Researcher: The target is the HTH araC/xylS-type domain of Staphylococcus aureus transcriptional regulatory protein HptR: NQIVDQIKQSYQTKVTVSDLIQHIDVSESYAMRTFKDHVGITIVDYLNRYRILQSLQLLDRHYKHYEIADKVGFSEYKMFSYHFKKYLQMSPSDYCKQ

The starting antibody Fv, numbered sequentially along each chain, is: VH: QVQLQESGPGLVKPSETLSLTCTVSGFSKNFFISHWVRQAPGKGLEWLGVIASPPGGFYNTPFTSRLTISVDTSKNQFSLKLSSVTAADTAVYYCARDERGTFDHWGQGTLVTVSS VL: EIVLTQSPDFQSVTPKEKVTITCRASQSIEDDLHWYQQKPDQSPKLLIKHNSNGQSGIPSRFSGSGSGTDFTLTINSLEAEDAATYYCQQDFNPFATFGQGTKLEIK

Modeller: All structures and binding outcomes here are predicted rather than measured.

Researcher: What does VH I33->M/A52->M/R100->E do? VH I33 contacts target L88, VH A52 contacts target Y87, and VH R100 salt-bridges target D60.

Modeller: The mutant is far less likely to bind, by the model, and has no reliable pose. Glutamate may repel D60, though the mutations aren't separated.

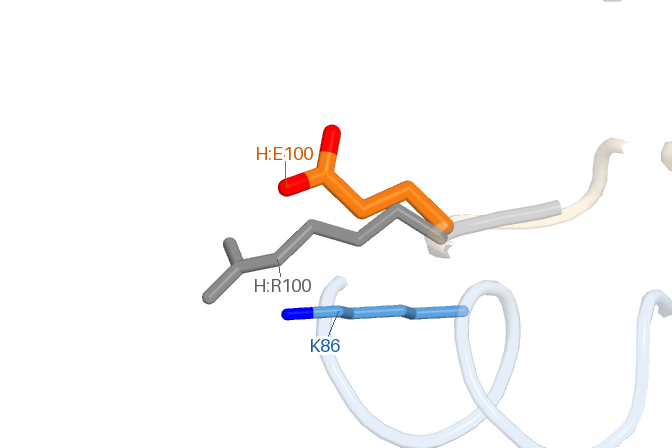
VH R100->E near target K86, with the old side chain gray, the new orange and the target blue. Each close-up shows one of several predicted models, with close polar atoms joined by dashes; some don't hold up in repeat predictions, and the text doesn't count them.

Researcher: And VH P55->L with VL N93->S/P94->A? The first two positions only graze the target; VL P94 rests against target Y50, L53 and Q54.

Modeller: This is a better predicted binder and becomes the current lead. The pose shifts, VL A94's backbone hydrogen-bonds Q54, and VH L55 nestles among target R49, I52, L53, Y87 and L88. Filling that largely hydrophobic patch plausibly contributes.

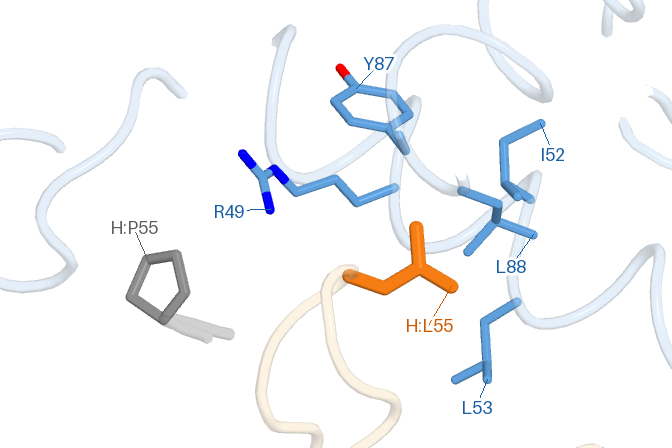
VH P55->L with target R49, I52, L53, Y87 and L88.

Researcher: What about VH R100->N, at the D60 salt bridge?

Modeller: The modelled interaction gets weaker. Asparagine still touches D60 but cannot pair with its charge, which probably explains the loss.

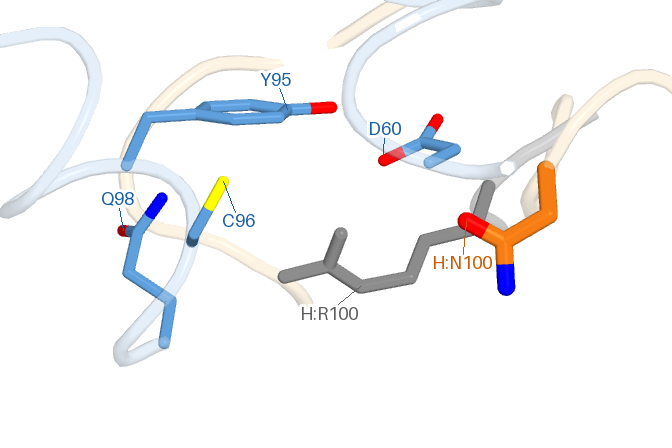
VH R100->N with target D60, Y95 and Q98.

Researcher: Next is VH G56->D/F58->I with VL H50->Q. The glycine grazes target R49, the phenylalanine covers Y46, R49, Y50 and L53, and the histidine hydrogen-bonds R61.

Modeller: That is computed to be strongly unfavorable, with no dependable pose. Losing the broad aromatic contact is one possible cause.

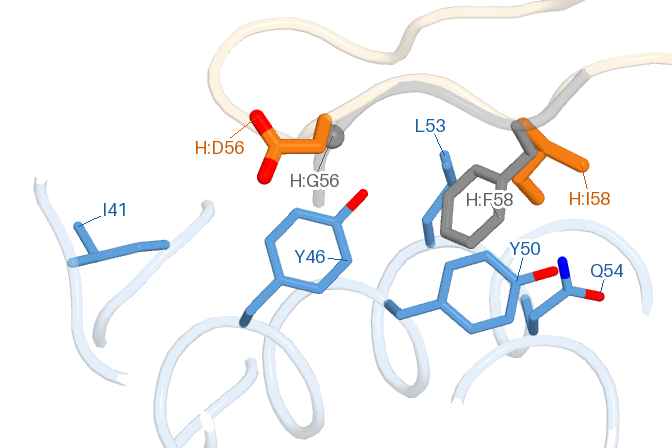
VH G56->D/F58->I with target I41, Y46, Y50 and L53.

Researcher: And VH L55->Q/F58->I with VL D91->S? Both VH residues lie against target R49 and L53, while the aspartate pairs with R61.

Modeller: It is a much poorer predicted binder, and its placement is uncertain. Disturbing both hydrophobic contacts and a salt bridge may remove too much support.

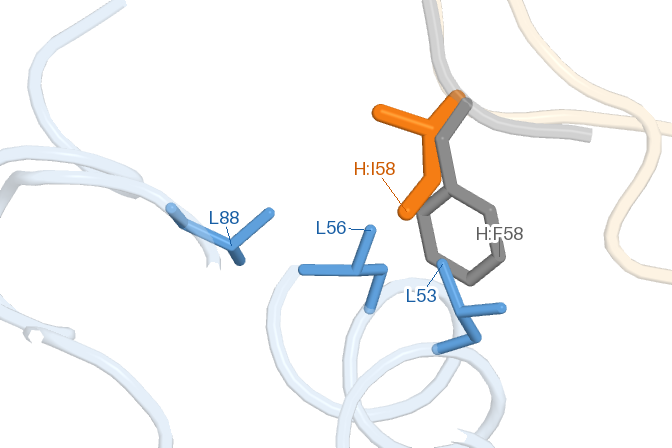
VH F58->I with target L53, L56 and L88.

Researcher: Suppose that phenylalanine changes through VH F58->M, alongside VL A94->N/F95->Y? VL A94 contacts target L53 and Q54; VL F95 contacts K8 and Y50.

Modeller: Binding is less likely, by the model. In a shifted pose, methionine keeps only Y50, asparagine skims Q57, and tyrosine moves to L53 and Q57. Reduced packing around Y50 may be responsible.

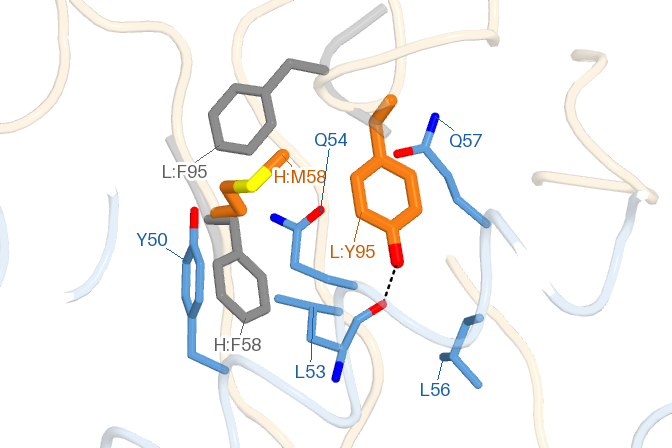
VH F58->M and VL F95->Y with target Y50, L53 and Q57.

Researcher: VH F31 sits against target L56, L88 and Y95. How does VH F31->I fare?

Modeller: The modelled interaction gets stronger, making this the current lead. Isoleucine keeps L88 and Y95 and trades L56 for M90, so a smaller, branched side chain seems to fit better.

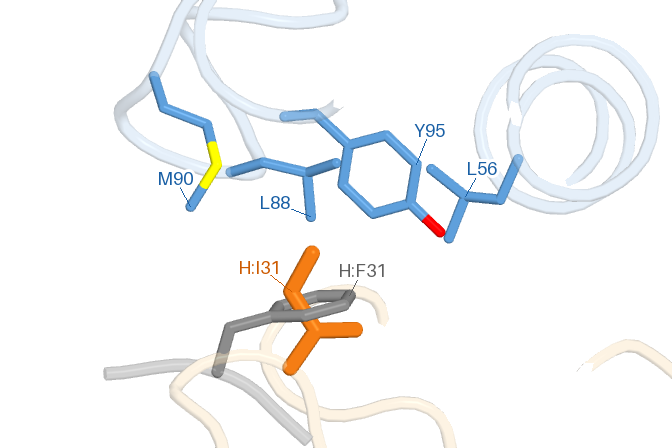
VH F31->I with target L56, L88, M90 and Y95.

Researcher: What of VL H50->Q/D91->L/A94->Q? The histidine now skims target R61, and the other two hydrogen-bond Q57 and Q54 through their backbones.

Modeller: Predicted binding is about the same, so the current lead stays. Both backbone bonds survive and VL Q94 adds one to Q57, perhaps offsetting VL D32's lost salt bridge to R61.

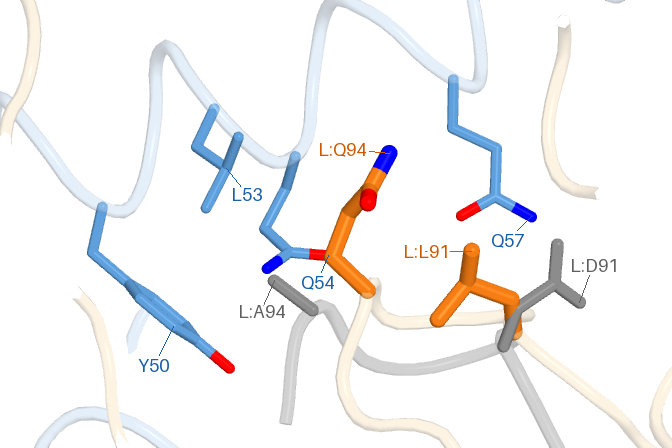
VL D91->L/A94->Q with target L53, Q54 and Q57.

Researcher: And VH G56->E with VL S93->T/A94->Y? The glycine and serine make only glancing contacts; the alanine rests on target L53.

Modeller: This mutant is a far poorer predicted binder. Glutamate reaches target I41 and tyrosine spans L53, L56 and Q57, but VH L55 loses its R49 hydrogen bond and I52 contact. The added bulk may unseat it.

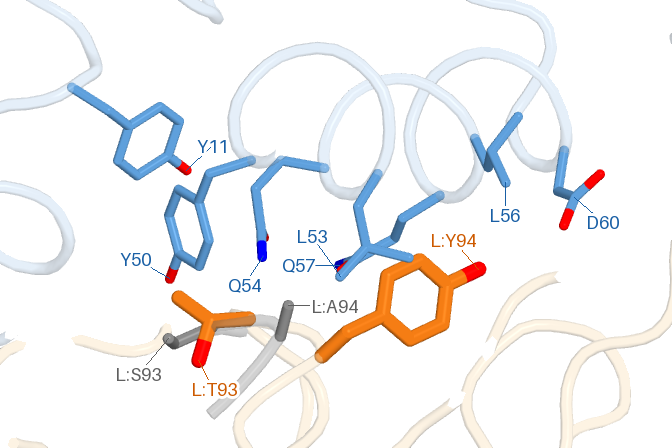
VL S93->T/A94->Y with target L53, Q54, L56 and Q57.

Researcher: In VH S34->I/P54->Y/G101->S, only the proline starts with a steady contact, to target L88. What happens?

Modeller: The modelled interaction is essentially unchanged, and the current lead stands. The tyrosine's backbone hydrogen-bonds R49 and the new serine bonds to Q57's backbone, possibly balancing the lost L88 contact.

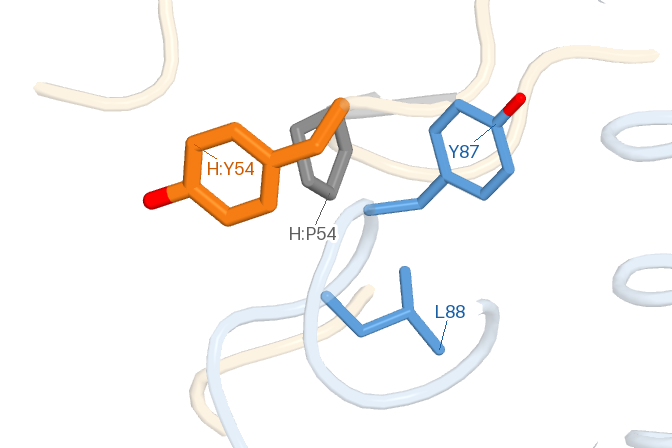
VH P54->Y with target Y87 and L88.

Researcher: How about VH V50->W/G57->F with VL F92->L? These positions brush target L53, Y46, and Q54 and Q57, respectively.

Modeller: By the model, binding becomes far less likely. No trustworthy pose emerges, so crowding by the two new rings is only a guess.

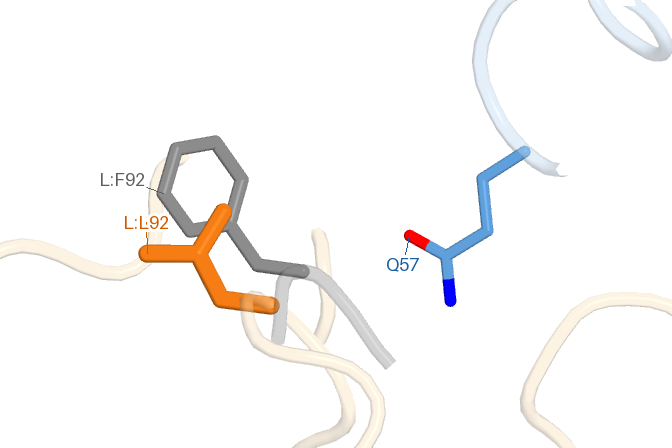
VL F92->L with target Q57.

Researcher: And VH P54->G alone, at that L88 contact?

Modeller: It is computed to be slightly favorable and joins the current lead. Glycine hardly meets the target, but VH L55 regains packing against R49 and VL D31 pairs with R61. A more flexible loop may let the leucine settle.

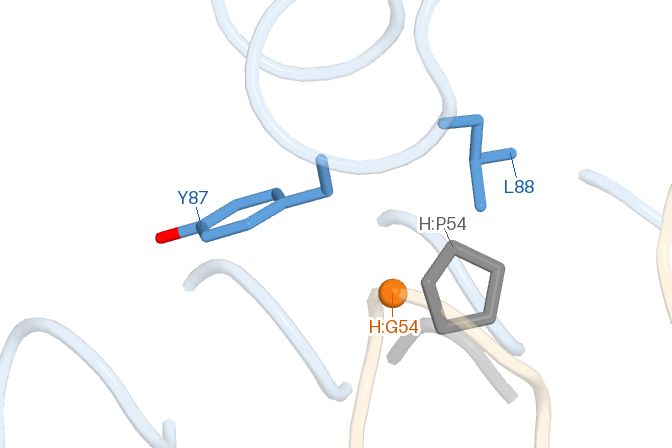
VH P54->G with target Y87 and L88.

Researcher: Next is VH K29->P/R100->K with VL F95->L. The lysine grazes target D60, Y95 and Q98, the arginine now touches D60 without a salt bridge, and the phenylalanine contacts K8 and Y50.

Modeller: The result is a better predicted binder, now the current lead. VH K100 salt-bridges D60, VL L95 keeps K8 and Y50, and VH P29 has no steady contact. Elsewhere, VL E30 hydrogen-bonds target Y63. The restored charge pair may help, but its effect isn't isolated.

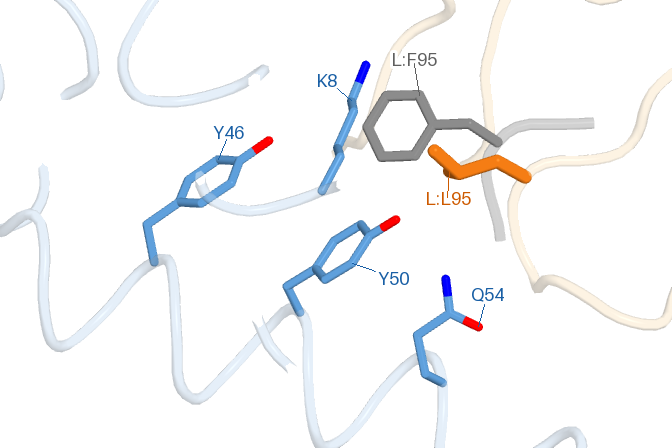
VL F95->L with target K8, Y46, Y50 and Q54.

Researcher: What about VH N30->K with VL F92->K/S93->N? VH N30 hydrogen-bonds target Q98, VL F92 skims Q57 and R61, and VL S93 hydrogen-bonds Q54.

Modeller: The modelled interaction weakens. VH K30 contacts M90 and Q98, and VL N93 bonds to target Y11, Q54 and Q57. Hydrogen bonds from VH T61 to K8 and VL E30 to Y63 disappear, but others form, so the contacts give no clear explanation.

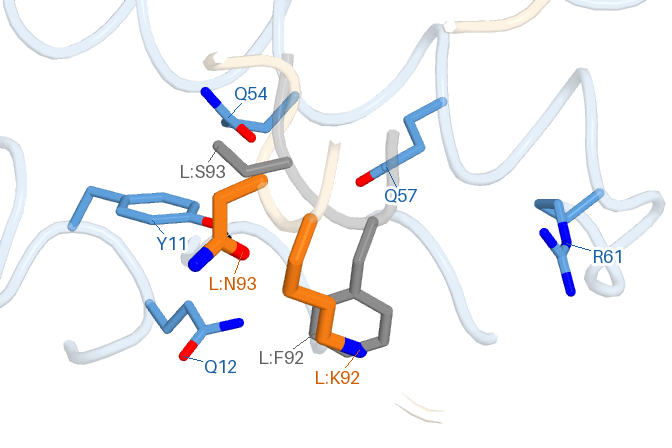
VL F92->K/S93->N with target Y11, Q54, Q57 and R61.

Researcher: And VH N30->R alone, at the same Q98 contact?

Modeller: It is computed to be roughly neutral and isn't kept. Arginine touches M90 and Q98 and hydrogen-bonds the target backbone at D94 and Y95. Ordering its long side chain may cancel the gain.

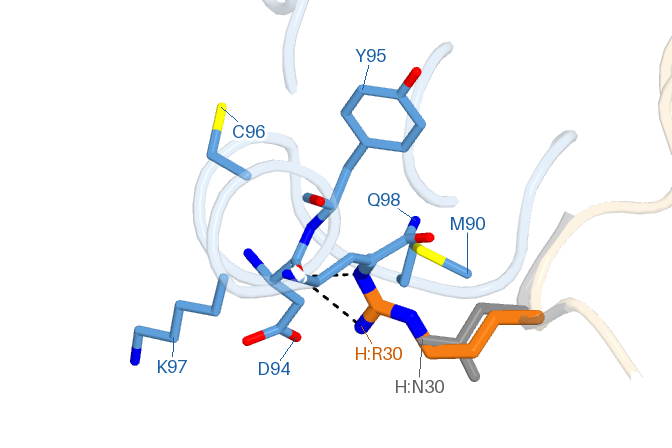
VH N30->R with target M90, D94, Y95 and Q98.

Researcher: What if VH N30->K comes with VL D32->N/D91->S? VL D32 salt-bridges target R61, and VL D91's backbone bonds to Q57.

Modeller: Predicted binding holds about level, leaving the current lead in place. Lysine contacts M90, serine keeps the backbone bond, and asparagine only brushes R61. VL D31 and VL H50 engage R61 instead, which may compensate.

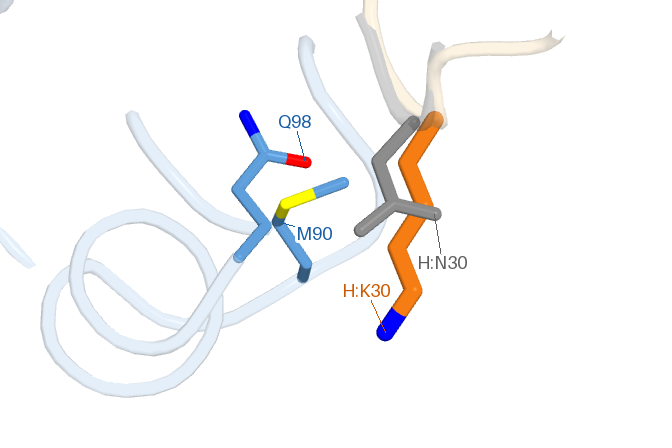
VH N30->K with target M90 and Q98.

Researcher: Which design is best overall?

Modeller: The one carrying VH K29->P/F31->I/P54->G/P55->L/R100->K and VL N93->S/P94->A/F95->L is a far better predicted binder than the start, with a confidently modelled interface: VH: QVQLQESGPGLVKPSETLSLTCTVSGFSPNIFISHWVRQAPGKGLEWLGVIASGLGGFYNTPFTSRLTISVDTSKNQFSLKLSSVTAADTAVYYCARDEKGTFDHWGQGTLVTVSS VL: EIVLTQSPDFQSVTPKEKVTITCRASQSIEDDLHWYQQKPDQSPKLLIKHNSNGQSGIPSRFSGSGSGTDFTLTINSLEAEDAATYYCQQDFSALATFGQGTKLEIK

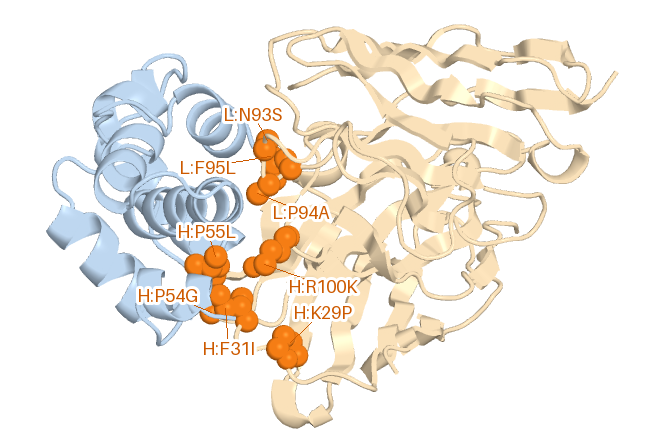
The final complex, with the target pale blue, the binder pale orange and mutated side chains as orange spheres.

Researcher: What does this target want from a binder?

Modeller: The predictions favor a hydrophobic center: leucine at VH 55 against target I52, L53, Y87 and L88, phenylalanine at VH 58 across Y46, R49, Y50 and L53, and isoleucine at VH 31 against L88, M90 and Y95. Around it, they favor a positive charge at VH 100 for D60, acidic residues within VL 30 to 32 for R61, and backbone hydrogen bonds from VL 91 and 94 to Q57 and Q54. Leucine at VL 95 covers K8 and Y50, and glycine at VH 54 helps slightly.

They argue against removing the positive charge at VH 100. Replacing VH F58, putting an acid at VH 56, or adding rings at VH 50 and 57 also looks unfavorable, though that evidence comes only from combined mutations. Extra contacts alone do not reliably strengthen predicted binding.